# Reading side-chain replacements in an antibody against NspV

The antibody fragment in this tutorial covers a patch of helices and loops, with a short stretch of strand beside it, on the type II restriction enzyme NspV from Nostoc sp. All structures and outcomes here are computed, and none has been confirmed by experiment.

Target sequence: TILTIEALRTEAAIFSAAESIHPEPLLYGVTDGKAVGTYIEQKFRLYLKEHYEFVQGNSASGIDFPGLLVDVKVTSIRQPQSSCPFKSARQKIFGLGYSLLIFVYDKIDNSTNRTATLNILHTIYVSAERTADFQMTRGIRNILANEGNKDDLIAFMSDRNLPVDEIEAGNVADEILRNPPMQGFLTISNALQWRLQYGRVIERAGQEDGILTVYRNNP

Starting binder: VH: QVQLVESGGGVVQPGRSLRLSCTASGFTFSDYWMHWVRQAPAKGLEWVAVIWYDGSNKYYADSVKGRFTFSRDNSQDTLYLQLNSLRPEDTAVYYCARHPLYSGSKYGAFDIWGQGTMVTVSS VL: AIRMTQSPSSFSASTGDRVTITCRASQDISSYVAWYQQKSGKAPKFLIYAASTLQSGVPSRFSGSGSGTDFTLTINSLQSEDFATYYCQQYYSTPYTFGQGTRVEIT

Binder residues carry HC for the heavy chain or LC for the light chain, and unprefixed residues belong to the target. Numbering is sequential along each chain. Each variant is built from and compared with the reference, the best design so far.

## HC L101I

Could HC L101I cost the binder some of its grip on the target?

Result: No, the predicted grip stays about as before.

In CDR-H3, leucine and its isomer isoleucine both rest against target L46, which suggests that this hydrophobic contact tolerates a change in branching. The starting design remains the reference.

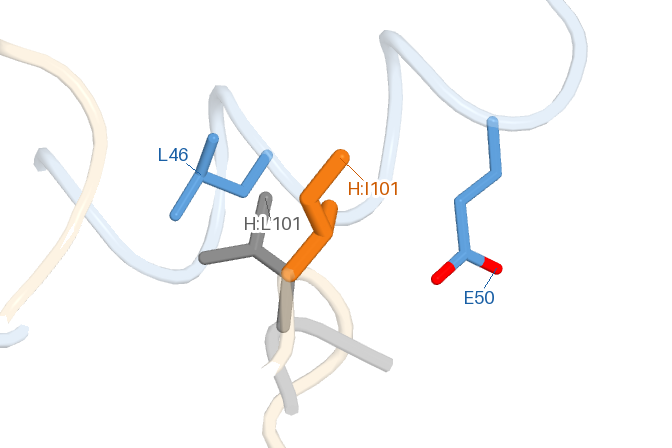
HC L101I is shown with target L46 and E50, with the old side chain gray, the new one orange and target residues blue. These views use one predicted model apiece and draw its polar contacts as dashes; the discussion ignores those that don't recur across predictions.

## HC W33F

How would you rate HC W33F as a change to binding?

Result: Beneficial, according to the prediction.

The CDR-H1 tryptophan lies against target L26, Y39 and Q42. Phenylalanine keeps L26 and Y39 but gives up Q42, while HC D31 gains a salt bridge to R45. The smaller ring may fit this hydrophobic patch more comfortably, though other contacts are lost and the cause is uncertain. This variant becomes the reference.

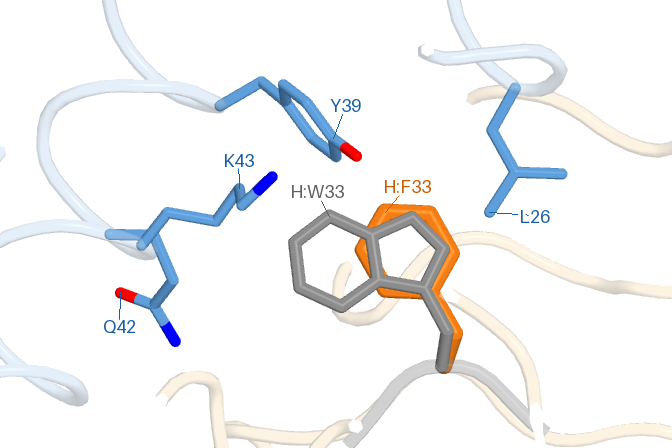
HC W33F is shown with target L26, Y39, Q42 and K43.

## HC F33A and HC L101I

What verdict would you give HC F33A with HC L101I?

Result: Unfavourable; predicted binding falls steeply.

Alanine loses the ring's contact with Y39 and only grazes L26. Isoleucine brushes Q42, K43 and L46, where leucine sits firmly against L46. Since HC L101I alone is neutral in the starting design, the missing ring is the likelier cause. Neither replacement is kept.

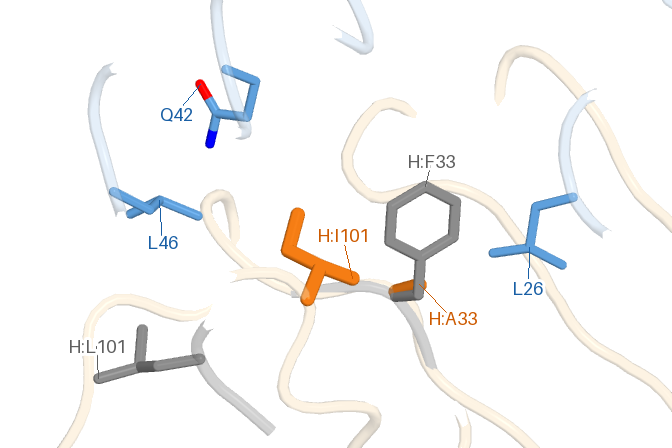
HC F33A and HC L101I are shown with target L26, Q42 and L46, with the old binder laid onto the new pose.

## HC F33Y and HC L101V

Should HC F33Y with HC L101V be avoided?

Result: Not necessarily; the pair is predicted to be about neutral.

Tyrosine keeps the contact with L26 but loses Y39, while valine adds Q42 and K43 to leucine's contact with L46. Preserving an aromatic ring and an aliphatic side chain may be enough, or the effects may cancel. The reference stands.

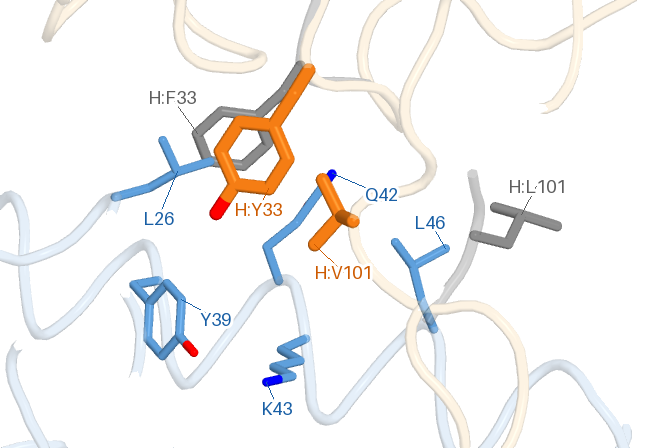
HC F33Y and HC L101V appear with target L26, Y39, Q42, K43 and L46, with the old binder overlaid on the new pose.

## HC F33A and LC A50W

Does the binder hold the target better with HC F33A and LC A50W?

Result: No, it is predicted to bind far worse.

In the reference, HC F33 meets L26 and Y39, and LC A50 in CDR-L2 has no consistent partner. The variant cannot be placed reliably on the target, so its contacts offer no explanation. Losing the ring is again a plausible cause, but the added tryptophan may contribute. Both replacements are dropped.

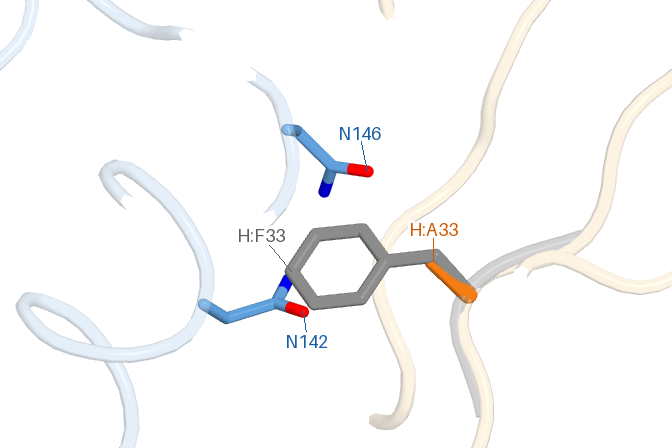
HC F33A appears with target N142 and N146, with the old binder overlaid on the new pose.

## HC F33A and HC P100G

Is the variant with HC F33A and HC P100G an improvement over the reference?

Result: No, it is a large step backward in predicted binding.

The modelled placement is again too uncertain to read. HC P100 makes no stable target contact in the reference, though glycine could loosen CDR-H3. HC F33A is common to all three steep declines, which points to the lost ring. The reference is unchanged.

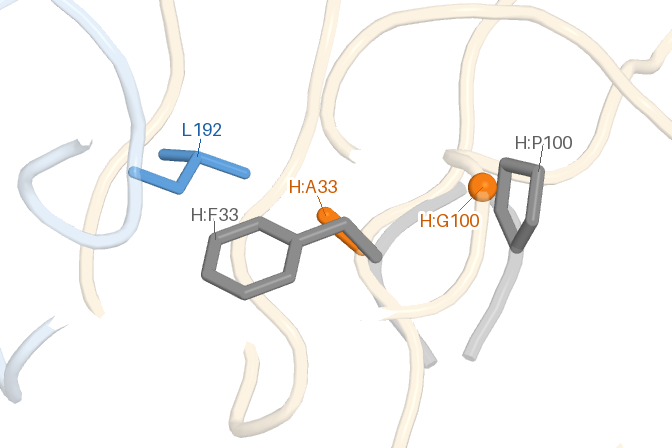
HC F33A and HC P100G appear with target L192, with the old binder laid onto the new pose.

## HC F33W and HC W52S

Could HC F33W with HC W52S weaken the binder's grip?

Result: Yes, the modelled grip loosens.

Tryptophan at HC 33 still meets L26 and Y39. In CDR-H2, however, HC W52 covers L27, A35 and Y39, and the small, polar serine holds none of them. That lost packing may matter, but HC F33W also undoes an earlier gain, so the blame cannot be divided. Neither is kept.

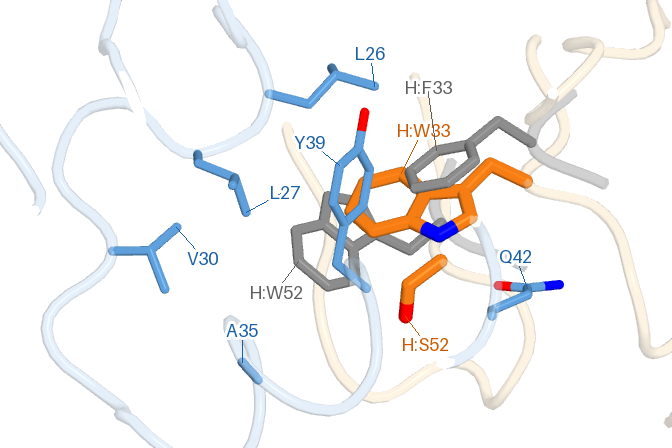
HC F33W and HC W52S are shown with target L26, L27, V30, A35, Y39 and Q42.

## HC N57I, LC S30R and LC Y96F

How would you rate HC N57I, LC S30R and LC Y96F together?

Result: Slightly beneficial for predicted binding.

Two previously unengaged positions find partners: HC I57 in CDR-H2 leans on the hydrophobic V30, and LC R30 in CDR-L1 hydrogen-bonds to the I21 backbone. In CDR-L3, LC F96 keeps tyrosine's contact with P25 and adds L26. Any of these could supply the small gain, and all three enter the reference.

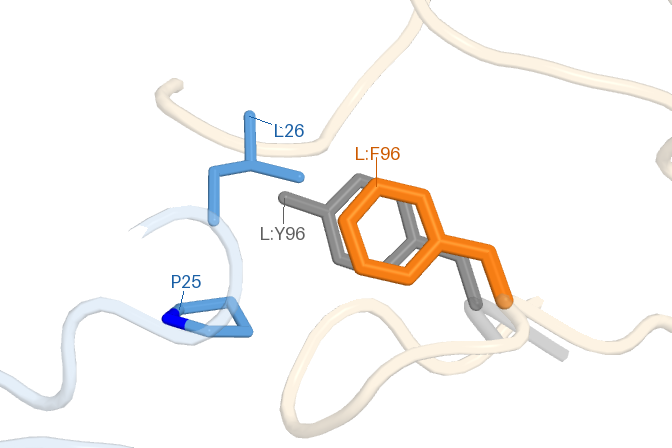
LC Y96F is shown with target P25 and L26.

## HC H99R and HC S103M

What is your verdict on HC H99R with HC S103M?

Result: Unfavourable; computed binding goes down.

Both sit in CDR-H3. Arginine trades histidine's packing against L26 for a salt bridge with E24. Methionine loses serine's faint contacts with F15, K43 and Y47 and finds no lasting partner. The salt bridge may not repay the cost of putting a charge beside a hydrophobic patch. The reference stands.

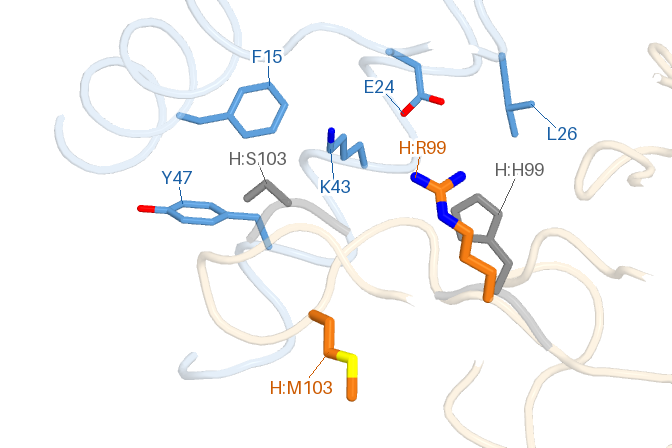
HC H99R and HC S103M are shown with target F15, E24, L26, K43 and Y47.

## HC H99Y and HC S103M

Should HC H99Y with HC S103M be avoided?

Result: No, the pair gives predicted binding a slight boost.

Tyrosine preserves histidine's contact with L26, while methionine just skims E50. This variant differs from the previous one only at HC 99, so tyrosine is favored over arginine there, perhaps because an uncharged ring suits L26. Methionine's own effect is unresolved. Both replacements are carried forward.

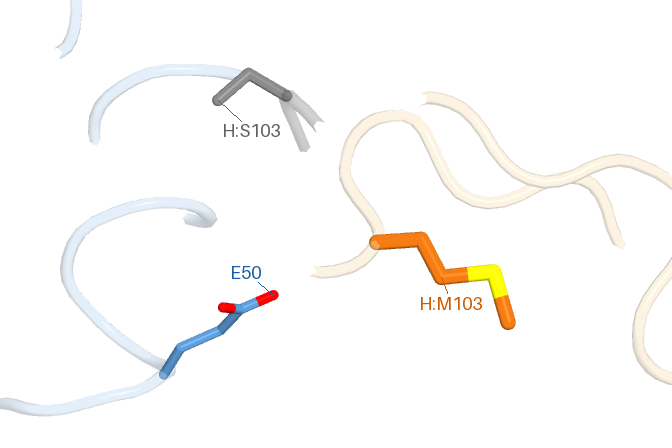
HC S103M appears with target E50, with the old binder overlaid on the new pose.

## HC W52L, HC Y59M, HC L101E, HC G104K and LC Y92F

Does the binder bind better with HC W52L, HC Y59M, HC L101E, HC G104K and LC Y92F?

Result: No, it is expected to bind about the same.

HC L52 keeps Y39 but loses L27 and A35. HC M59 lies against L26 and Y28 without tyrosine's hydrogen bonds to their backbones. HC E101 exchanges much of leucine's packing for hydrogen bonds to H22 and Y39 and a salt bridge with K43, but approaches the like-charged E24.

HC K104 swaps a backbone hydrogen bond to E50 for contact with Y47, and LC F92 retains P23 and N113 while its backbone bonds to T115. Gains and losses may offset one another. None of these replacements is kept.

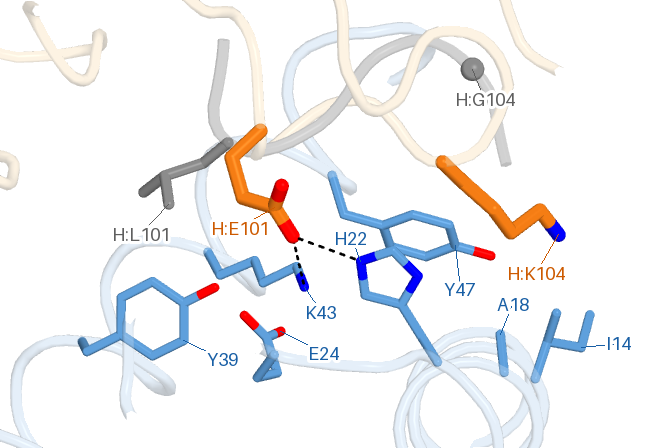
HC L101E and HC G104K are shown with target residues including H22, E24, Y39, K43 and Y47.

## HC Y99H, HC Y102R, HC S105P, LC A50Y and LC T94V

Do HC Y99H, HC Y102R, HC S105P, LC A50Y and LC T94V improve on the reference?

Result: Yes, they are a predicted improvement.

In CDR-H3, HC R102 replaces tyrosine's packing against K43, Y47 and E50 with a salt bridge to E50. HC P105 settles against H22, which serine only brushes, and may stiffen the loop. In CDR-L3, LC V94 trades a backbone hydrogen bond to R114 for hydrophobic contact with P25.

The restored HC H99 has only a faint contact with L26, and LC 50 remains unengaged. No single replacement can claim the gain, and all five enter the reference.

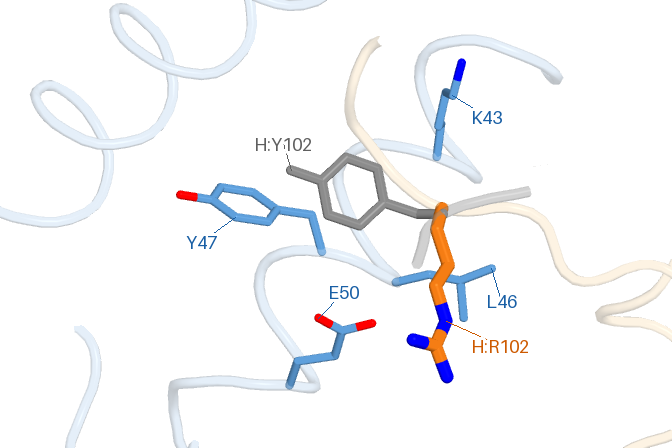
HC Y102R is shown with target K43, L46, Y47 and E50.

## HC P105L, LC Y50A and LC V94T

Could HC P105L, LC Y50A and LC V94T cost the binder some grip?

Result: Yes, the predicted grip weakens.

Leucine scarcely reaches H22, where proline sits closely. Threonine gives up P25 for hydrogen bonds to R114, and neither residue at LC 50 holds the target. Since HC R102 is still present, the decline suggests that at least one of these three positions matters too, possibly through nonpolar packing. The reference stands.

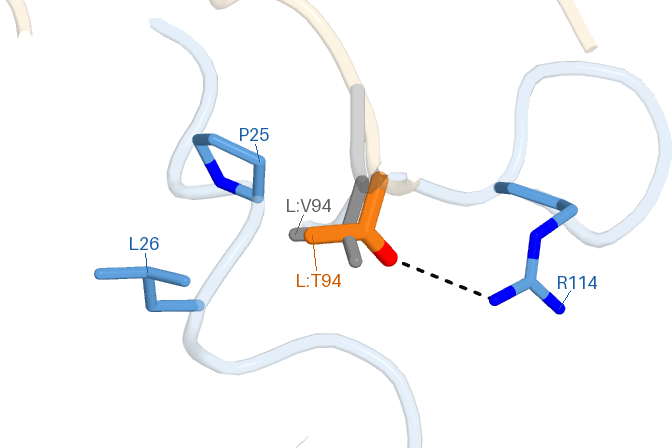
LC V94T is shown with target P25, L26 and R114.

## LC V94I

How would you rate LC V94I?

Result: Most likely neutral, by the prediction.

The longer isoleucine shifts from P25 to L26 and makes a backbone hydrogen bond to R114, while neighbouring LC S93 loses its bond to that residue. One hydrophobic contact seems to substitute for another. Valine stays.

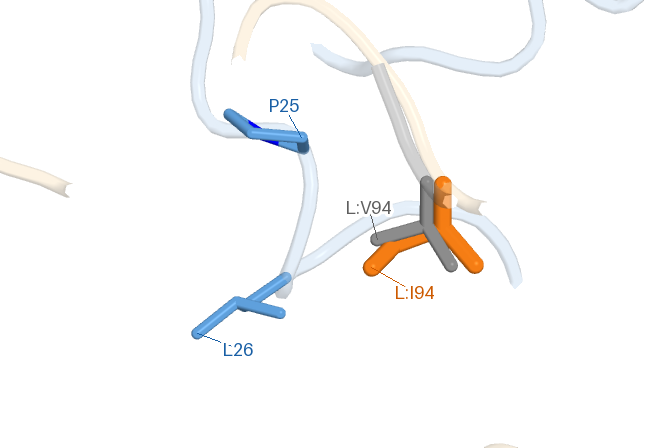
LC V94I is shown with target P25 and L26.

## What NspV wants from a binder

The best design overall is predicted to bind far better than the start. It carries HC W33F, HC N57I, HC Y102R, HC S103M, HC S105P, LC S30R, LC A50Y, LC T94V and LC Y96F.

Final binder: VH: QVQLVESGGGVVQPGRSLRLSCTASGFTFSDYFMHWVRQAPAKGLEWVAVIWYDGSIKYYADSVKGRFTFSRDNSQDTLYLQLNSLRPEDTAVYYCARHPLRMGPKYGAFDIWGQGTMVTVSS VL: AIRMTQSPSSFSASTGDRVTITCRASQDIRSYVAWYQQKSGKAPKFLIYYASTLQSGVPSRFSGSGSGTDFTLTINSLQSEDFATYYCQQYYSVPFTFGQGTRVEIT

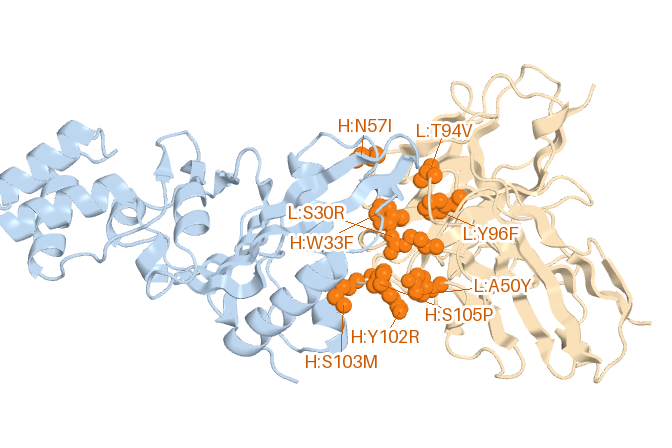
The final complex shows the target in pale blue and the binder in pale orange, with side chains that differ from the start as orange spheres.

The predictions favor aromatic and hydrophobic cover over target P25, L26 and Y39. The clearest preference is a ring at HC 33, where phenylalanine outperforms tryptophan and tyrosine is tolerated alongside HC L101V. HC W52, HC Y53 and HC Y59 add packing and hydrogen bonds to the target backbone. HC 101 accepts several aliphatic side chains against L46, and LC 94 accepts valine or isoleucine.

Around that core, the favored design places HC I57 on V30, LC F96 on P25 and L26, HC P105 on H22, and the positive HC R102 opposite E50, although these arrive in groups and their individual worth is uncertain. LC Y92 and LC S93 hold the stretch from N113 to T115 with hydrogen bonds.

The predictions argue most strongly against variants with alanine at HC 33, and they prefer tyrosine to arginine at HC 99. They also disfavor the combinations containing serine at HC 52, or leucine at HC 105 with alanine at LC 50 and threonine at LC 94. On this surface, a new polar contact does not reliably make up for lost packing.